# Fitting an antibody to a helical surface of mixed chemistry

How does an antibody grip a surface where oily side chains lie among charges of both signs? It has to cover the hydrophobic groups without stripping water from charges it cannot pair. That was the problem posed by a largely helical site on UPF0235 protein A4E68_00858, from Thermodesulfobacteriota. Every structure and binding outcome here came from computation, not experiment.

The target was: MPTLTVRETDRGVAFQIRVLPRSSRCELAGLHGDALKIRITAPPVEGRANEECIRFLSSLLNVKKSDVAIAAGQKSKNKRVTVAGLTPGDILRAIPENFHDGE

The starting antibody Fv was: VH: EVQLVQSGAEVKKPGESLNISCKASGYSSTYYVIAWVRQLPGKGLEWMGIIYFDKSVSRYSPSFQGQVTISADKSISTAYLQWRSLKASDSAVYYCARARSVSYQLFLWGRGTLVTVSS VL: QSVLTQPPSVSGAPGQRVTISCAGSSSNTLGDRNVYWYQQLPGTAPKLLIYGNEYRPSGVPDRFSGSKSGTSASLAITGLQAEDEADYYCQSGPSRSSGSSVFGTGTKVTVL

In silico complex, binder last:
Amino acid sequence: MPTLTVRETDRGVAFQIRVLPRSSRCELAGLHGDALKIRITAPPVEGRANEECIRFLSSLLNVKKSDVAIAAGQKSKNKRVTVAGLTPGDILRAIPENFHDGE
Amino acid sequence: EVQLVQSGAEVKKPGESLNISCKASGYSSTYYVIAWVRQLPGKGLEWMGIIYFDKSVSRYSPSFQGQVTISADKSISTAYLQWRSLKASDSAVYYCARARSVSYQLFLWGRGTLVTVSS
Amino acid sequence: QSVLTQPPSVSGAPGQRVTISCAGSSSNTLGDRNVYWYQQLPGTAPKLLIYGNEYRPSGVPDRFSGSKSGTSASLAITGLQAEDEADYYCQSGPSRSSGSSVFGTGTKVTVL
Repeated sequence: MPTLTVRETDRGVAFQIRVLPRSSRCELAGLHGDALKIRITAPPVEGRANEECIRFLSSLLNVKKSDVAIAAGQKSKNKRVTVAGLTPGDILRAIPENFHDGE
Repeated sequence: EVQLVQSGAEVKKPGESLNISCKASGYSSTYYVIAWVRQLPGKGLEWMGIIYFDKSVSRYSPSFQGQVTISADKSISTAYLQWRSLKASDSAVYYCARARSVSYQLFLWGRGTLVTVSS
Repeated sequence: QSVLTQPPSVSGAPGQRVTISCAGSSSNTLGDRNVYWYQQLPGTAPKLLIYGNEYRPSGVPDRFSGSKSGTSASLAITGLQAEDEADYYCQSGPSRSSGSSVFGTGTKVTVL
């Protein structure tokens, strides 16, 4: 069972991600501690990595890009993400139980 | 590994009731989201509806609203598709699939249940 | 009844590129909704091929790619292989008003 911590906020939810840059494709890569691990193709250049994370998460969660924000860790592989208009259950139902680091 | 195990093929007459099942084996979760998809003989895929196990809430395509009932028993990780009164036009293969909730992508499919309704 | 329109069939020789379109109707446009693609080999259940317009699940070869432009989506298969002969379906993400989804009409890919 995933151990992703999803916190409810006034406007939606917040959770941690761990970004793996310079991957061959953009995908969920399991969990890293209590963070959702995400492979992205962009180099670890500020702005580009964050933009790709927002695009991927908005597509995965079927929300507008403007509903997804990097609330902290803009310059870090460890980022805090907020998503407007969803519940913690929406996030938990969106991640597969069967993905892990060694995929 | 998680699999979706669907109940066996059915041969029925018009007017009979039917309940077919889809069991998620291997992992028990209240967060299962299960969709039902119809495929008429020689035809394409039709989205029928979806159930959220944790909410016990079903949503239906307008074409299937009132035609079938989608339900679940969380204690045995099983979703159901139910007809009160079958018609010959209900003869089809019925797939269940696991969905990611908010996107409805169907990432894991059952093998299908063949339903034949003939007099 | 709302459906997404796909060409009934496309064909190509091995190694060629084929594309499959997926379009909404005037009464049920795709809008900003995401599009998913499925492959159905003869006699088998469908399999997820593309999600979120363009993302490939693990195990799907990179010769499959998806895109979305305006109210239309497209699946491309490059380097066409015999095992790609199958039916292909698009699917829209959930409608905001009803929470329901629709599939495309389906496309048979024939490898010559």

Numbering ran sequentially along each chain. I'll call binder residues heavy or light; all others are the target's.

## The light chain around S59 and N62

We began with light Y36→Q in CDR-L1 and light G52→N in CDR-L2, where the original residues grazed N62 and S59, respectively. The pair was predicted to destabilize the complex severely. No reliable pose emerged, so neither substitution could be singled out.

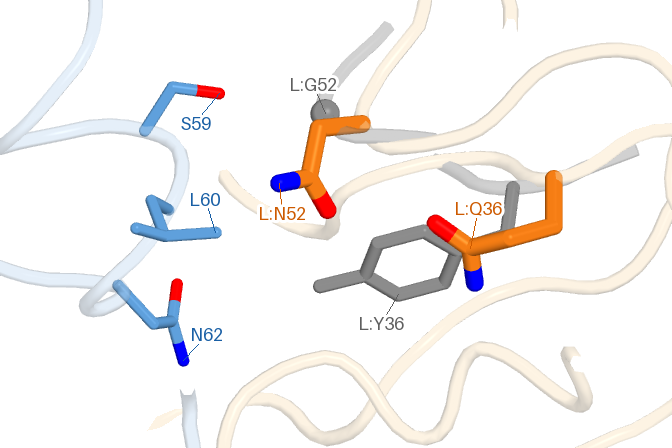
Light G52→N and light Y36→Q near S59, L60 and N62, with old side chains gray, new ones orange and target residues blue. Only one of the repeated predictions is pictured each time, with dashes for its possible hydrogen bonds; the discussion ignores those that don't recur across predictions.

Next, light N34→Q lengthened a CDR-L1 amide that hydrogen-bonded to N62 and the S59 backbone. This variant was a poorer predicted binder than the incumbent, still our starting design. Glutamine bonded to the S58 and S59 backbones but merely rested against N62, suggesting that the shorter amide fitted better.

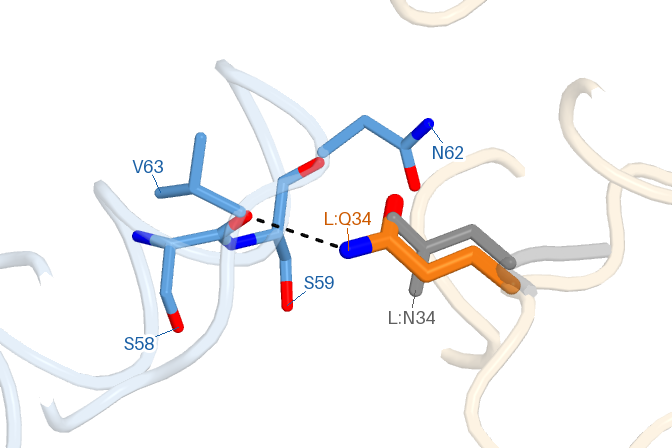
Light N34→Q beside S58, S59, N62 and V63.

Heavy S103→H in CDR-H3 came with light Y55→E and light R56→D in CDR-L2. The serine had brushed L60 and N62, the tyrosine had covered C26, F56 and S59, and the arginine had sat near the like-charged R25. The predicted effect was strongly negative, with no dependable pose. Losing the aromatic cover may have outweighed any relief of repulsion.

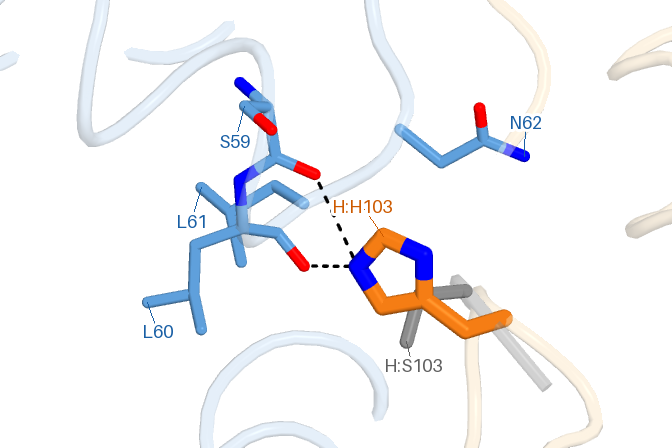
Heavy S103→H beside S59, L60, L61 and N62.

## The charges at R93 and E97, and their surroundings

Heavy R98→K exchanged cations at a CDR-H3 salt bridge to E97. Predicted binding was essentially unchanged, and the incumbent stayed. Lysine kept the bridge, so either positive side chain apparently served.

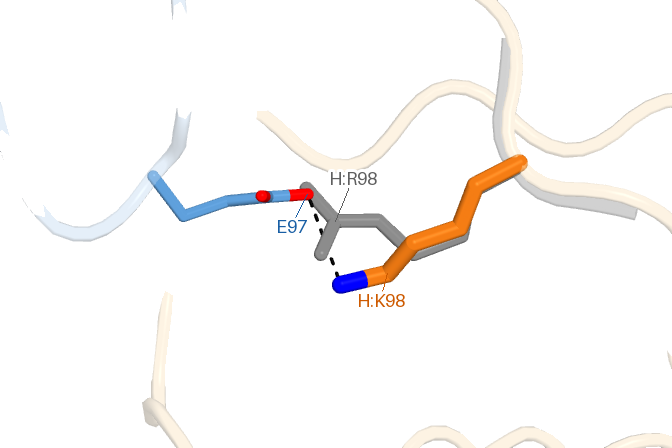
Heavy R98→K opposite E97.

What about heavy Y31→E, replacing a CDR-H1 ring that lay against L92 and R93? The predicted effect was neutral, and the substitution was set aside. Glutamate only skimmed R93, and several nearby packing contacts vanished; the contacts did not explain why this cost so little.

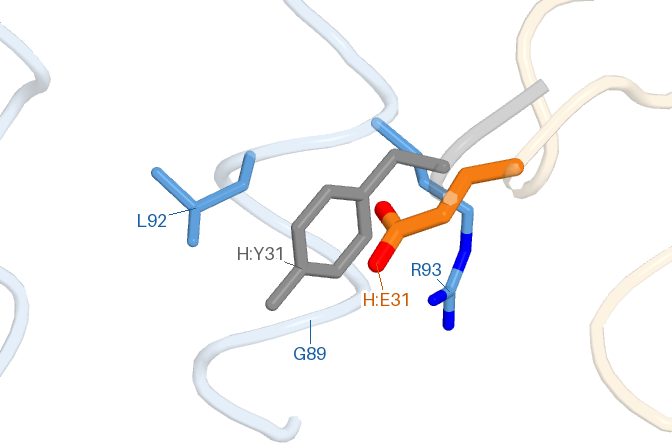
Heavy Y31→E near G89, L92 and R93.

Another variant combined heavy D54→Q, at a CDR-H2 salt bridge to R93, heavy S103→W, on the fringe of L60 and N62, and light N34→S, at the hydrogen bonds to S59 and N62. It was predicted to bind more weakly. Tryptophan reached L60 and A94, and serine kept both partners, but glutamine offered R93 only a hydrogen bond. Lost charge pairing and packing around R93 plausibly outweighed the gains.

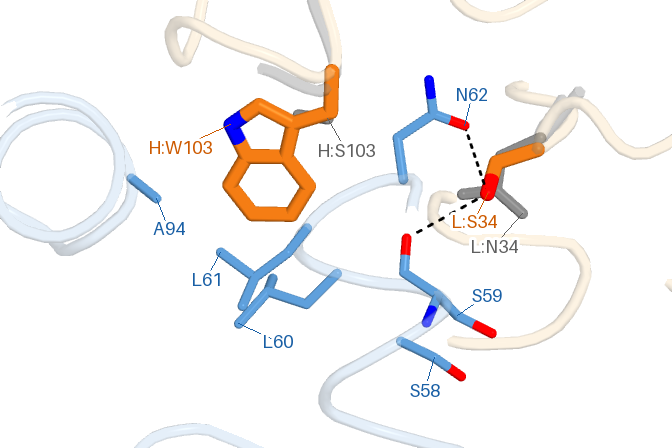
Light N34→S and heavy S103→W among S59, L60, N62 and A94.

Heavy R98→Y and light Y51→N together replaced the salt-bridge partner of E97 and a framework ring resting on F56. The result was a far poorer predicted binder that could not be placed with confidence. Removing charge and aromatic packing at once may have loosened both sides of the interface.

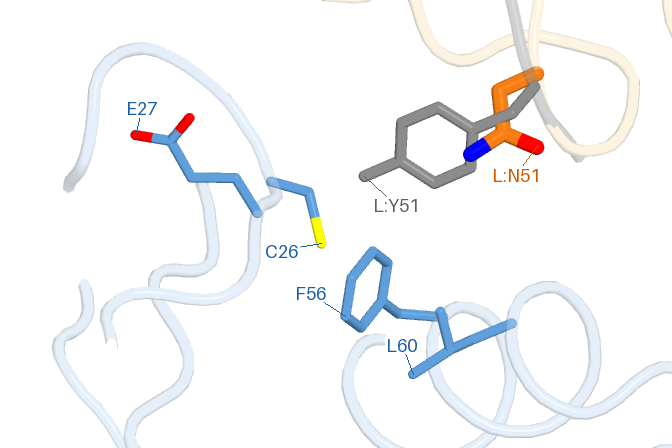
Light Y51→N near C26, E27, F56 and L60.

## CDR-H3 and its neighboring loops

Still on the starting design, heavy V102→D put a charge where valine had touched L61 and D90, its backbone bonding to N62. This was predicted to stabilize the complex, and the variant became the incumbent. Aspartate itself held no lasting contact. The pose shifted, however: heavy Y31 reached G89, heavy R98 bonded to the R93 backbone, and heavy R100 met L60. Perhaps repulsion from D90 encouraged a better seating.

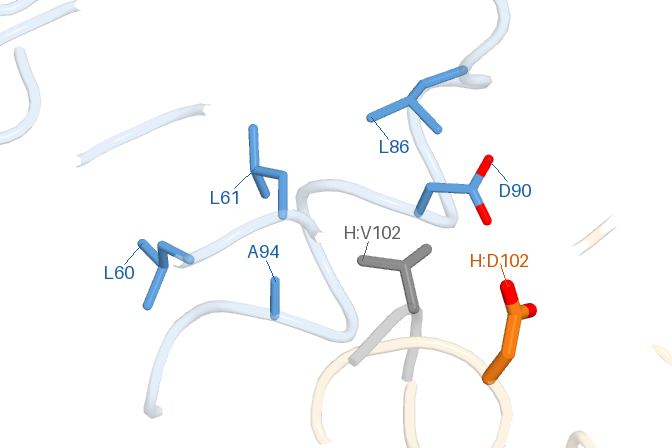
Heavy V102→D among L60, L61, L86, D90 and A94.

Onto that incumbent went heavy Y52→F, heavy Y104→I and light P57→T. The first tyrosine had leaned on R93, the second had grazed N62, and the proline's backbone had bonded to R25. The predicted effect was negative. Those contacts survived, but heavy R98 and heavy S101 lost their bonds to the R93 and L61 backbones, hinting at an indirect disturbance of CDR-H3.

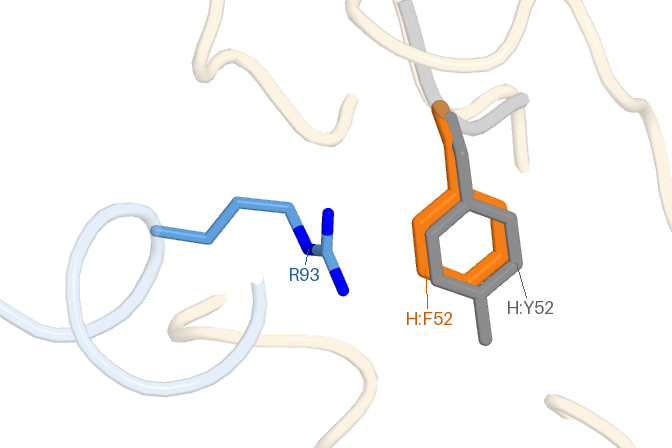
Heavy Y52→F beside R93.

Heavy D102→T then revisited the aspartate that had no steady partner. This variant was predicted to bind more weakly. Threonine nestled against L61, L86 and D90, much like valine, while the new contacts of heavy Y31 and heavy R98 disappeared. A branched side chain tucked in here seemed to hold the loop less favorably.

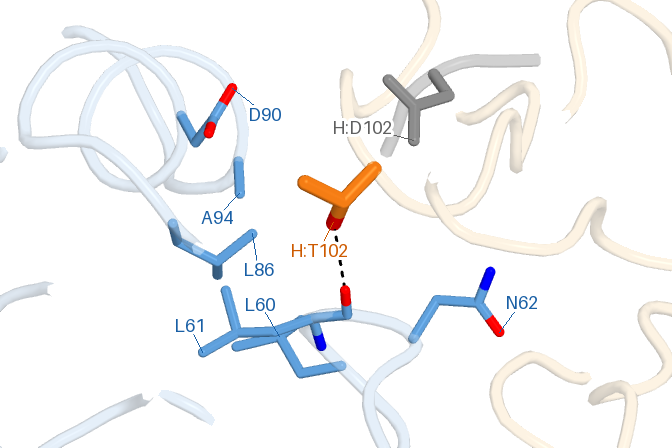
Heavy D102→T near L61, N62, L86 and D90.

## The F56 patch and the N62 loop

Light Y55→F removed a hydroxyl from a residue that covered C26, F56 and S59 and hydrogen-bonded to R55. Alongside it, light S95→R changed a CDR-L3 position without a regular contact. Together they gave a better predicted binder and a new incumbent. Phenylalanine preserved the cover, arginine stretched along N62, V63 and K64, and light Y51 gained L60. The added reach was a plausible cause, though neither substitution was tested alone.

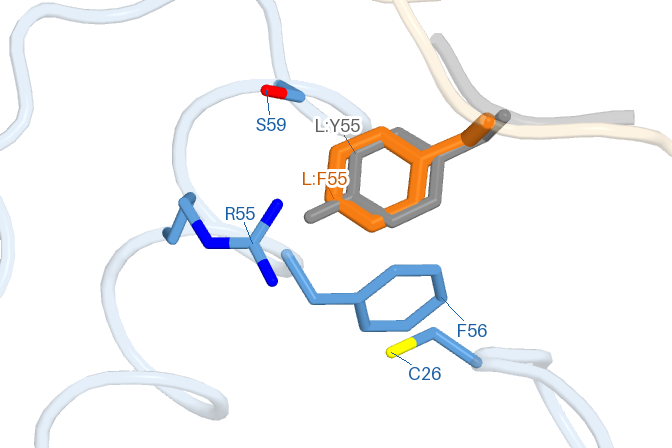
Light Y55→F against C26, R55, F56 and S59.

Heavy Y104→W enlarged a CDR-H3 ring that scarcely met N62. The substitution was predicted to destabilize the complex. Tryptophan remained just as peripheral, while heavy R98 and heavy Q105 lost bonds to the target backbone. As in the isoleucine variant, the cost may have come through the surrounding loop.

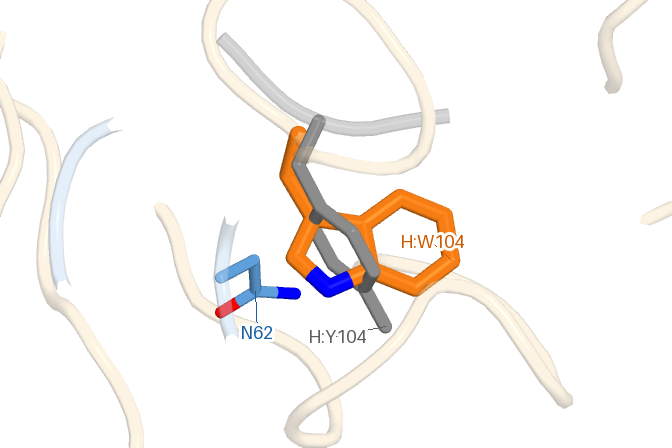
Heavy Y104→W beside N62.

Heavy S103→G and heavy F107→D altered CDR-H3 residues with no persistent target contact, while light F55→Y restored the hydroxyl on the ring over C26, R55, F56 and S59. Predicted to bind more tightly, this variant took over as incumbent. Both CDR-H3 positions stayed out of contact, but heavy Y31 bonded through its backbone to R93, heavy Y32 bonded to E97, and heavy V33 regained R93. A change in loop shape may have helped CDR-H1 settle, although the credit could not be divided.

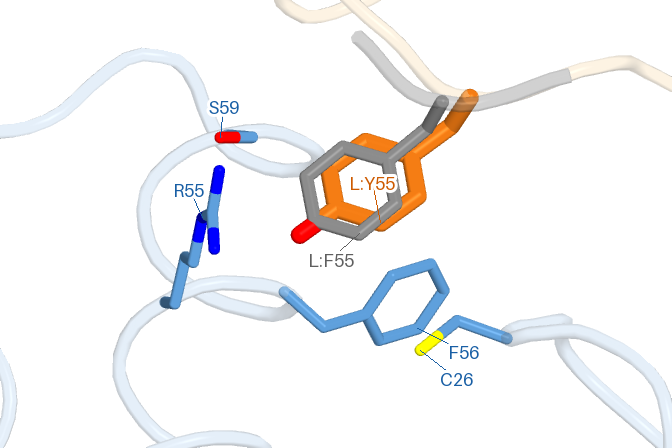
Light F55→Y over C26, R55, F56 and S59.

## The loops facing E97 and K64

Then came heavy Y32→R, heavy R100→N and light R95→G. The tyrosine had hydrogen-bonded to E97. The heavy-chain arginine had paired with E97, touched A94 and bonded to the R93 and I95 backbones, and the light-chain arginine had lain along N62 and V63. Binding was predicted to be far weaker. In a shifted pose, the new arginine bridged to E97, but asparagine only rested on P96 and glycine held nothing. The replacement bridge apparently could not make up for what the long side chains had supplied.

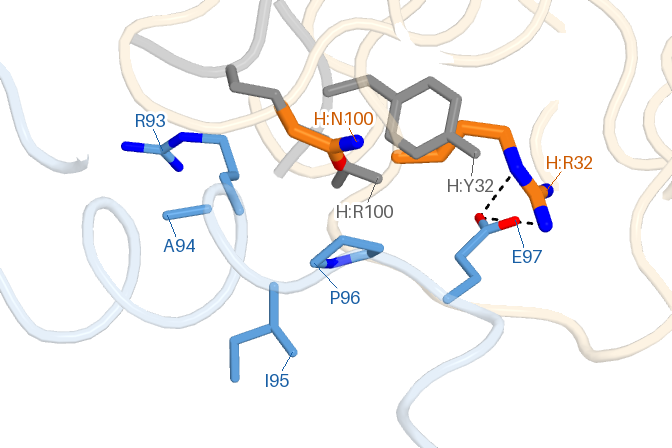
Heavy R100→N and heavy Y32→R along R93, A94, I95, P96 and E97.

Heavy Y27→H, heavy S101→I and light D32→E changed, respectively, a ring against E97 and H100, a serine bonded to the L61 backbone, and an acid grazing K64. Predicted binding hardly moved, so the incumbent remained. Histidine only brushed E97, isoleucine lay against L61 and N62, and glutamate stayed marginal at K64. Gains and losses may have cancelled.

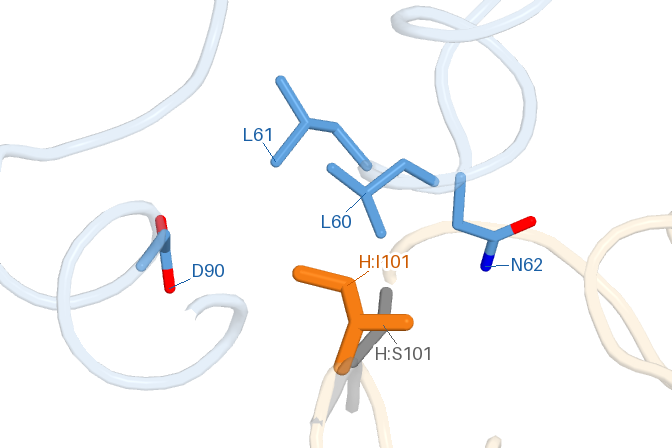
Heavy S101→I near L60, L61, N62 and D90.

## The interface as a whole

The best design carried heavy V102→D, heavy S103→G, heavy F107→D and light S95→R, and it was a far better predicted binder than the start, with a confidently modelled interface.

Its sequence was: VH: EVQLVQSGAEVKKPGESLNISCKASGYSSTYYVIAWVRQLPGKGLEWMGIIYFDKSVSRYSPSFQGQVTISADKSISTAYLQWRSLKASDSAVYYCARARSDGYQLDLWGRGTLVTVSS VL: QSVLTQPPSVSGAPGQRVTISCAGSSSNTLGDRNVYWYQQLPGTAPKLLIYGNEYRPSGVPDRFSGSKSGTSASLAITGLQAEDEADYYCQSGPRRSSGSSVFGTGTKVTVL

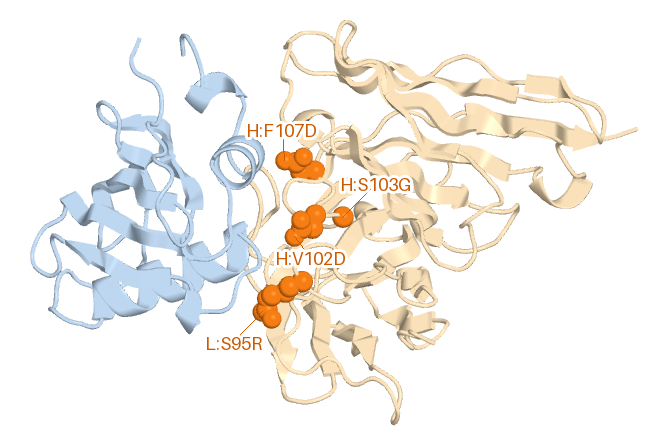
The final complex, with the target pale blue, the binder pale orange and side chains that differ from the start as orange spheres.

So what did this target want? The predictions favored complementary charges: an acid at heavy 54 for R93, arginine or lysine at heavy 98 for E97, and arginine at heavy 100 to reach both E97 and the nearby backbone. They favored aromatic rings at light 51 and 55 over F56, a short amide at light 34 for N62, and a long arginine at light 95 along N62 and V63. Several of these preferences rested on combined substitutions.

Within CDR-H3, the predictions preferred aspartate at heavy 102 to valine or threonine, even though those touched more of the target. They argued against replacing heavy Y104, lengthening light N34, or making combined changes that stripped away the aromatic cover or the charged partners of R93 and E97.